Side-chain swaps in a minibinder against a Knr4/Smi1-like protein

The target was a Knr4/Smi1-like domain-containing protein from Flavobacteriaceae.

Target sequence: MGKKYMKVFDELRKAGIDSKDIEELEKFYGEERFIRGRDGFIAVEDKDFEGMQDFFNDYTLFNDLKVILTDENSNYWCVFVGGARKGMVCHLDHEEQDQQQPRFKSISRLLEVIEQHKEAYDFYELKELSENVFDFPSKTLEDFQGRKQIIEQLYQEIDNLDTEDESYDQSRSSHIYSIIVLSIASEVDAHIKPFLDDEDDYVKEFAETAMKFWRGEIVTF

Starting binder sequence: MSRERIEEALELLREAARAGASEEELEELFEYLAENYPDPDNPVEDFQLYFLYEYHIRPLRRR

All structures and binding outcomes described here were computed, not measured.

The first mutant, F51M, was predicted to diminish binding sharply. In the starting design, which served as the parent, Phe51 on the binder's third helix lay against target Phe55, Tyr59, Phe62 and Gln97. With methionine there, the complex could not be modelled reliably. This largely aromatic patch probably favors a rigid ring over a flexible chain.

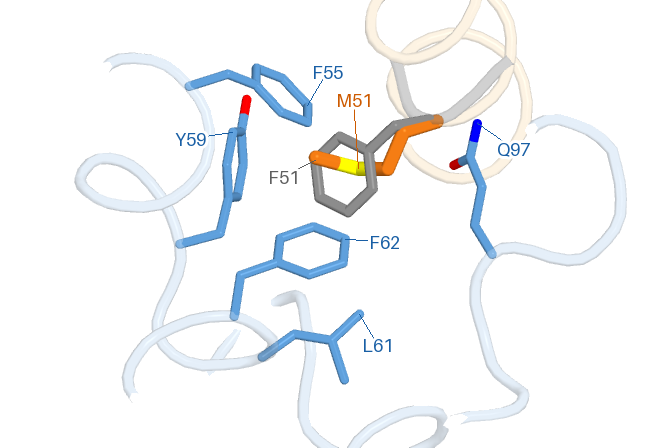
F51M is shown near target Phe55, Tyr59, Phe62 and Gln97, with the old side chain in gray, the new one in orange and target residues in blue. Throughout, dashed lines are the polar contacts of just the one model drawn; the description keeps to bonds found in a majority of the models.

The F47W swap was predicted to be deleterious. Binder Phe47, a turn earlier on the same helix, occupied a pocket formed by target Met52, Phe55, Phe56, Phe62, Tyr76, Leu92, His94 and Gln97, and made a backbone hydrogen bond to Gln97. The mutant gave no dependable binding mode, perhaps because tryptophan was too large for the pocket.

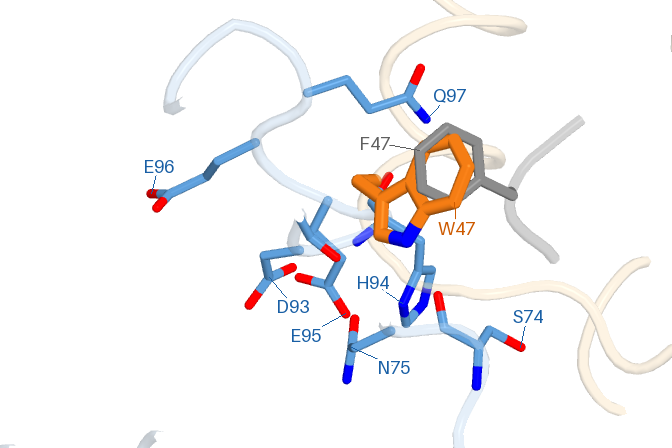
F47W is laid onto the parent's pose near target Ser74, Leu92, His94 and Gln97.

For D46P, the predicted effect was neutral. Binder Asp46 had hydrogen-bonded to target Ser74 and rested against Ser74 and His94, whereas proline only grazed Ser74. Binder Pro43 and Val44 also lost packing, but neighboring Glu45 reached target Met52 and formed its own hydrogen bond to Ser74, which may have compensated. The swap was not kept.

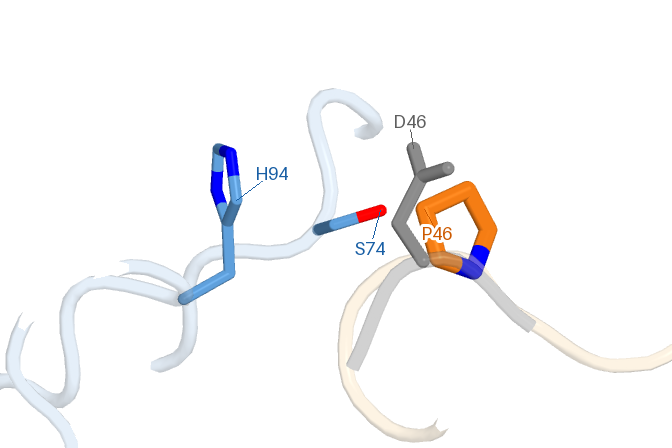
D46P is shown with target Ser74 and His94.

The double mutant A17K+Q48M was predicted to boost binding and became the parent. Binder position 17, on the first helix, had no lasting target contact as either alanine or lysine. On the third helix, Met48 lay against target Phe55, as Gln48 had. Methionine could plausibly suit that ring, but the contacts did not explain the gain, and neither swap could be credited alone.

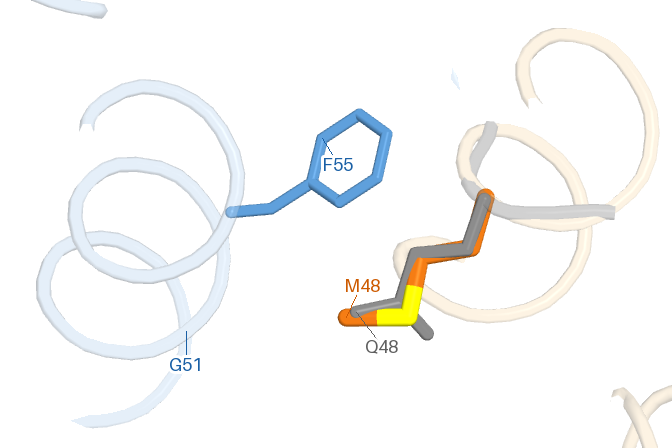
Q48M is shown with target Gly51 and Phe55.

D46L was predicted to be beneficial and was carried forward. Binder Leu46 gave up the aspartate's hydrogen bond to target Ser74 but packed against both Ser74 and His94, the latter a contact that Asp46 had not held in this parent. Nonpolar cover of these loop residues may have been worth more than a hydrogen bond from a carboxylate, which is costly to remove from water.

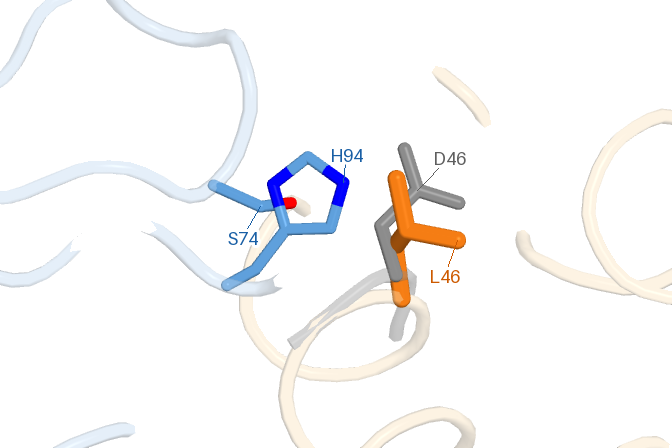
D46L is shown with target Ser74 and His94.

With E54R, binding was predicted to be essentially unchanged, and the parent stood. Binder Glu54, on the third helix, only brushed target Gln170, and arginine found no stable partner. Nearer the binder's C-terminus, Leu60 met target Tyr202, while Arg61 packed against target Asp169 and hydrogen-bonded to Ser173, without net benefit.

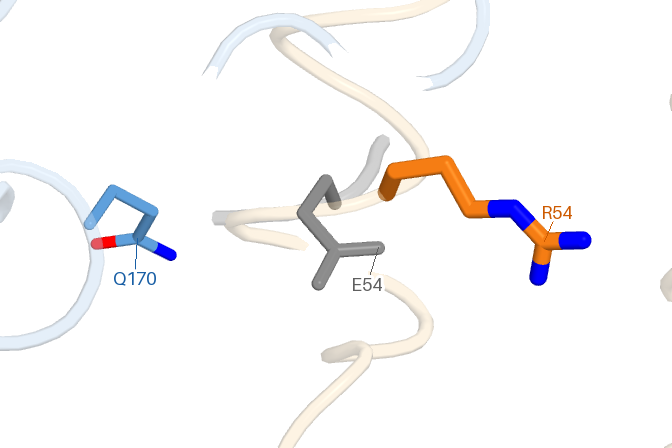
E54R is shown with target Gln170.

The F47M mutant was predicted to diminish binding. Binder Met47 retained the backbone hydrogen bond to target Gln97 and much of the pocket, but no longer reached the aromatic residues Phe56, Phe62 and Tyr76. Binder Phe51 also lost target Gln97, although it gained Ser167 and binder Val44 gained target Phe55. The slimmer side chain probably left the pocket underfilled.

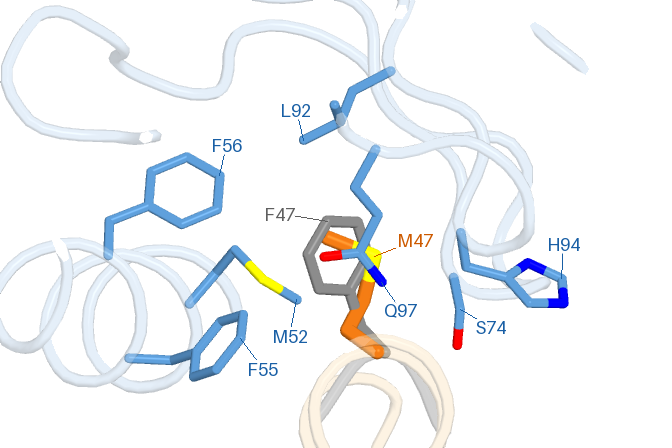
F47M is shown with target Met52, Phe55, Phe56, Leu92, His94 and Gln97.

Y55L was predicted to boost binding, and this mutant became the parent. Binder Tyr55, late in the third helix, had hydrogen-bonded to target Gln170 in the starting design but by this stage packed only against Ser167. Leucine kept Ser167 and added target Tyr59 and Glu166. A compact, branched side chain seemed to fit better between these loops.

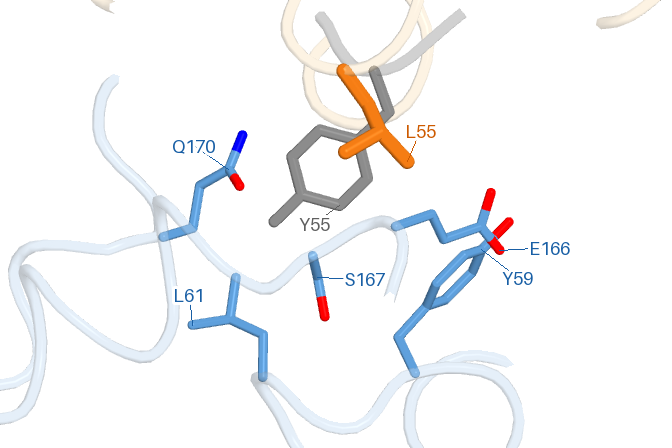
Y55L is shown with target Tyr59, Glu166, Ser167 and Gln170.

The pair V44P+L52V was predicted to be strongly deleterious. Binder Pro44 sat against target Gly51 and Met52 just as valine had, and binder position 52 only skimmed target Tyr59 with either side chain. The contacts therefore did not account for the loss. Both swaps could have disturbed the third helix, since proline constrains the backbone and valine favors helices less than leucine does, but their effects were not separated.

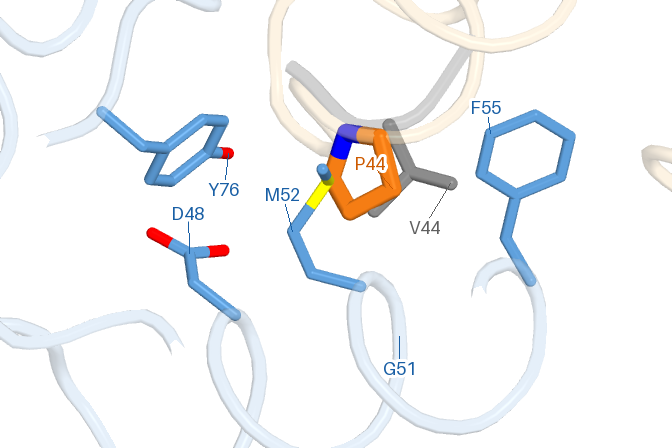
V44P is shown with target Asp48, Gly51, Met52 and Phe55.

For V44R+E54R, the prediction was diminished binding. Binder Arg44 stayed against target Gly51 and Met52 and added a salt bridge to Asp48, while binder Arg54 hydrogen-bonded to the backbone of target Glu95. However, binder Pro43 shifted from target Ser74 to Glu72, and binder Arg62 lost its salt bridge to target Asp200. The new polar bonds, and some added packing by binder Leu52 and Leu60, apparently did not offset the cost.

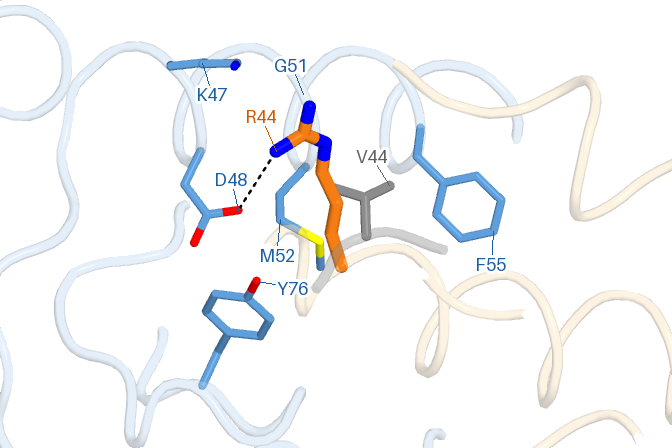
V44R is shown with target Asp48, Gly51 and Met52.

F47L+L55F was predicted to diminish binding severely. Binder Leu47 kept its backbone hydrogen bond and still touched target Met52, Tyr76, His94 and Gln97, but lost Phe55, Phe56, Phe62, Ser74 and Leu92. The new phenylalanine at binder position 55 retained target Glu166 and Ser167 but lost Tyr59. Both changes agreed with the earlier side-chain preferences, though the share of each was unknown.

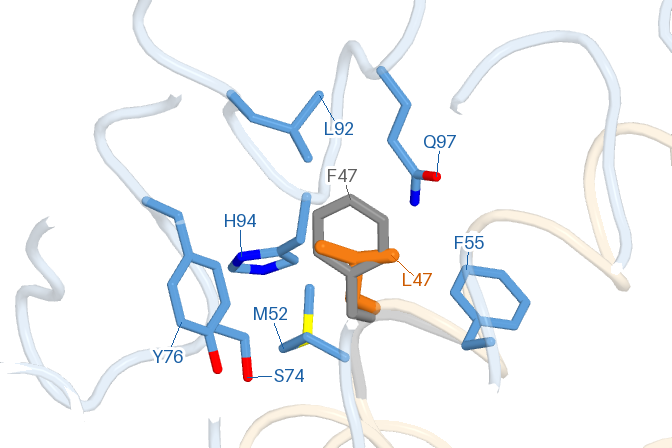
F47L is shown with target Met52, Phe55, Tyr76, Leu92, His94 and Gln97.

The mutant F51N+R61L was predicted to be deleterious. Binder Asn51 held on to target Phe55 and Phe62 but lost Tyr59, Leu61 and Gln97. In the binder's C-terminal loop, leucine gave up the faint contact of Arg61 with target Asp201 and Tyr202. Binder Leu55 lost target Glu166 and Arg62 lost Asp200, although binder Leu52 moved onto target Phe55 and Tyr59. A small polar amide in the aromatic patch was a likely cause, but it was not tested alone.

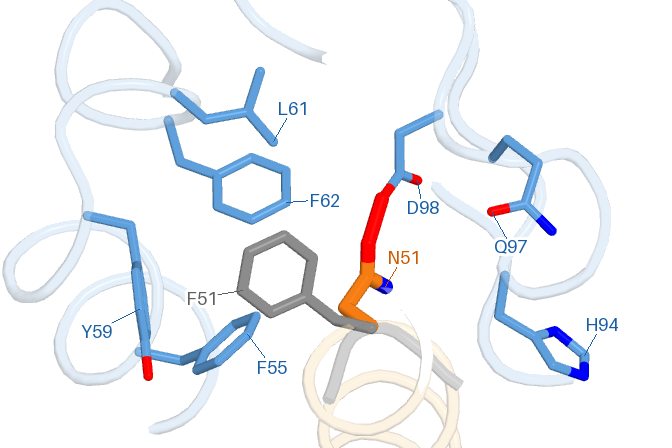
F51N is shown with target Phe55, Tyr59, Leu61, Phe62 and Gln97.

L10M was predicted to be neutral and was not retained. Binder position 10, on the first helix, made no persistent target contact with either residue, and the fold presumably tolerated an exchange between similar nonpolar side chains.

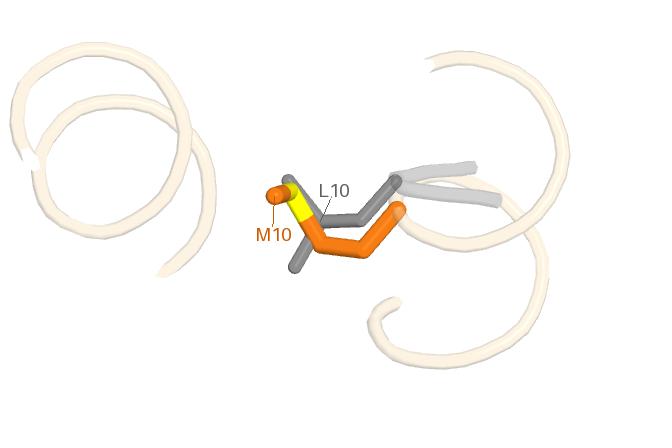
L10M is shown with no target residue close enough to be drawn.

On its own, V44R was predicted to diminish binding. Binder Arg44 still lay against target Gly51 and Met52, this time without the salt bridge to Asp48, and binder Pro43 gained contact with target Glu72. No lost contact explained the result. A long, charged side chain may have suited this small nonpolar surface less well than valine, and this swap could have accounted for the loss in V44R+E54R.

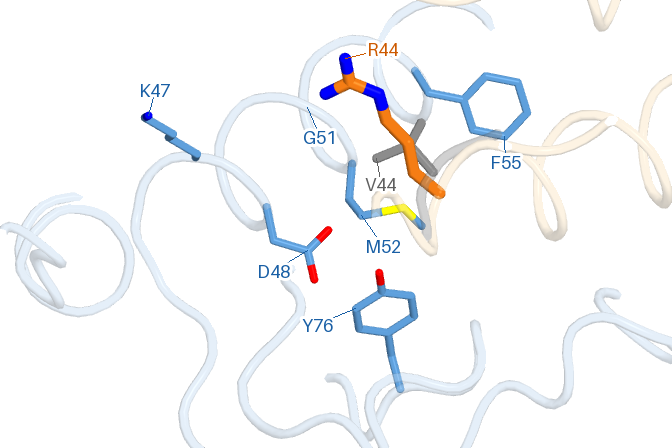
V44R is shown with target Asp48, Gly51, Met52 and Phe55.

Applied to the current parent, E54R was predicted to be neutral and was set aside. The glancing contacts of binder Glu54 with target Gln170 and Tyr202 disappeared. Binder Leu60 again reached target Tyr202 and Arg61 reached Asp169 and Ser173, while binder Arg62 lost its salt bridge to target Asp200. The binder's tail thus seemed able to trade partners at little cost.

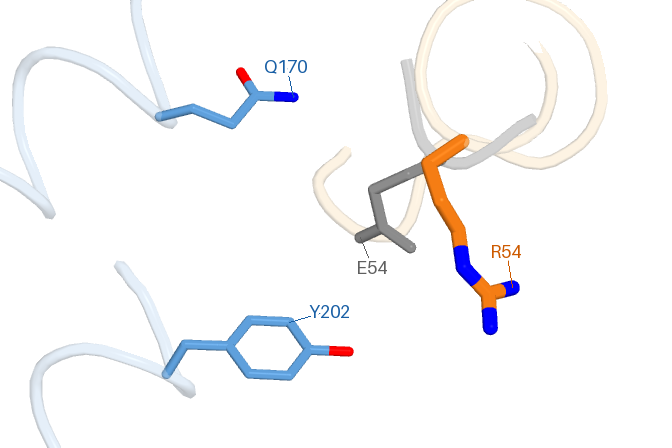
E54R is shown with target Gln170 and Tyr202.

The M48K swap was predicted to make little difference, so methionine stayed. Binder Lys48 lay against target Phe55, probably through the nonpolar stem of its side chain. Glutamine, methionine and lysine had all made this contact, which suggested that the position did not specifically need methionine.

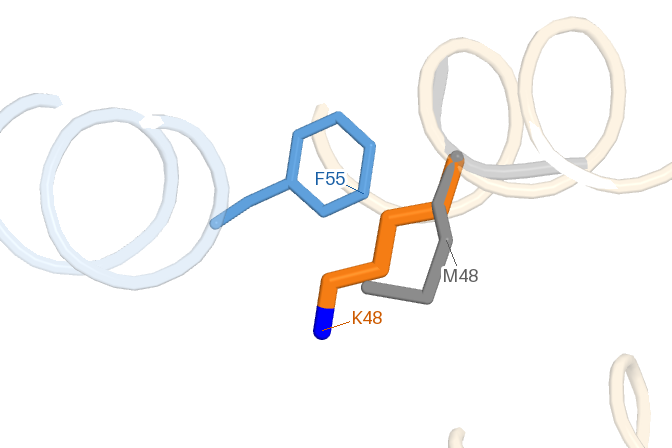
M48K is shown with target Phe55.

For L46Y+R61K, the predicted effect was deleterious. Binder Tyr46 contacted target Ser74 and His94, as leucine had, and binder Lys61 remained as marginal to target Asp201 and Tyr202 as arginine had been. The contacts offered no explanation. Tyrosine may have been too bulky at the pocket's edge, but the loss could not be assigned to either swap.

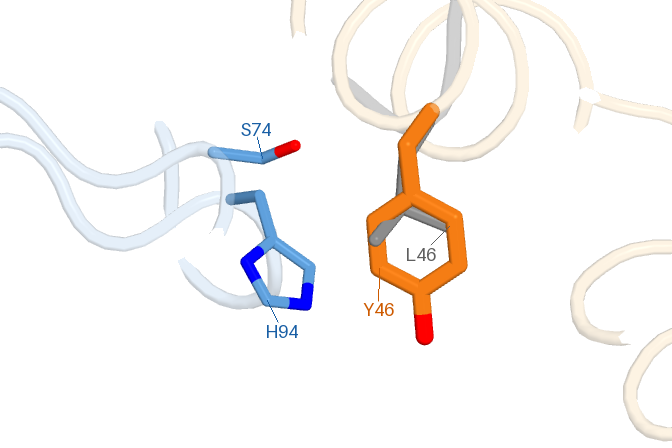
L46Y is shown with target Ser74 and His94.

R3Y+F47Q was predicted to diminish binding. On the binder's first helix, Tyr3 lost the slight contact of Arg3 with target Asp58 and Tyr59. Binder Gln47 kept the backbone hydrogen bond to target Gln97 and added a side-chain one, but lost Phe56, Phe62, Ser74, Tyr76 and Leu92. Although the swaps were not separated, the result fitted the view that polar bonding could not replace a well-filled pocket.

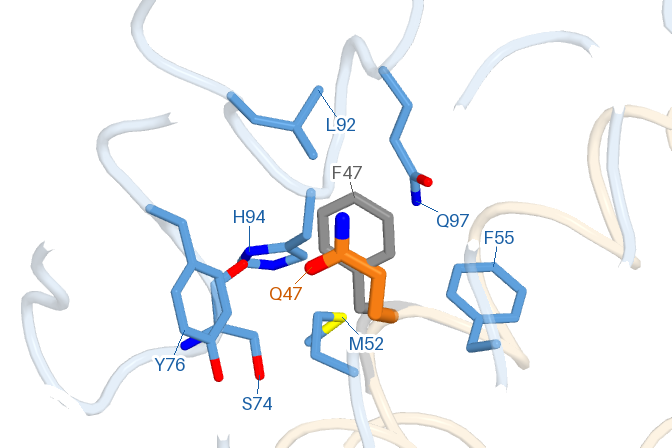
F47Q is shown with target Met52, Phe55, Tyr76, Leu92, His94 and Gln97.

The best design overall was A17K+D46L+Q48M+Y55L. It had a confidently modelled interface and was predicted to bind far better than the starting design.

Final binder sequence: MSRERIEEALELLREAKRAGASEEELEELFEYLAENYPDPDNPVELFMLYFLYELHIRPLRRR

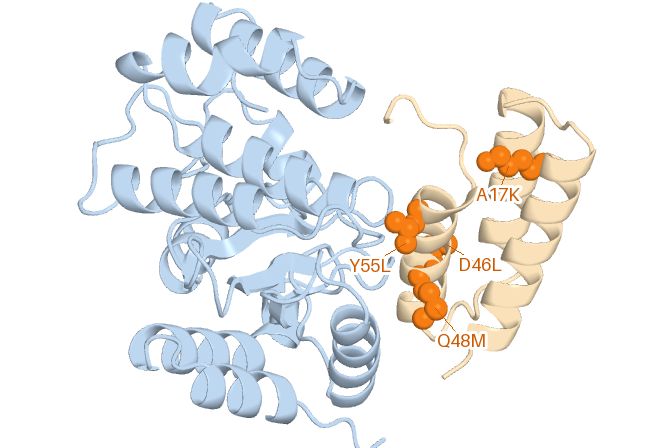
The whole final complex is shown with the target in pale blue, the binder in pale orange and the side chains that differ from the start as orange spheres.

The predictions favored an interface carried by the binder's third helix and centered on two phenylalanines. Phe47 filled the pocket around target Met52, Phe56, Tyr76 and Leu92, and Phe51 covered the patch formed by target Phe55, Tyr59, Leu61 and Phe62. Around them, moderately sized nonpolar side chains were preferred: valine at binder position 44 against target Gly51 and Met52, leucine at 46 against Ser74 and His94, and leucine at 55 against Tyr59, Glu166 and Ser167. Binder position 48 accepted either methionine or lysine against target Phe55. Binder Pro43, which hydrogen-bonded through its backbone to target Ser74, and Tyr50, which lay against target His94 and Glu95, were never varied. Binder positions 10 and 54 tolerated the swaps tried, and the salt bridges from binder Arg62 to target Asp98 and Asp200 appeared secondary, since the latter could be traded away.

The predictions argued against replacing either central phenylalanine, placing arginine at binder position 44 or returning an aromatic ring to position 55. Proline at 44, valine at 52 and tyrosine at 46 were suspect, though each was seen only in a double mutant. Overall, the models favored close nonpolar fit over added hydrogen bonds or salt bridges.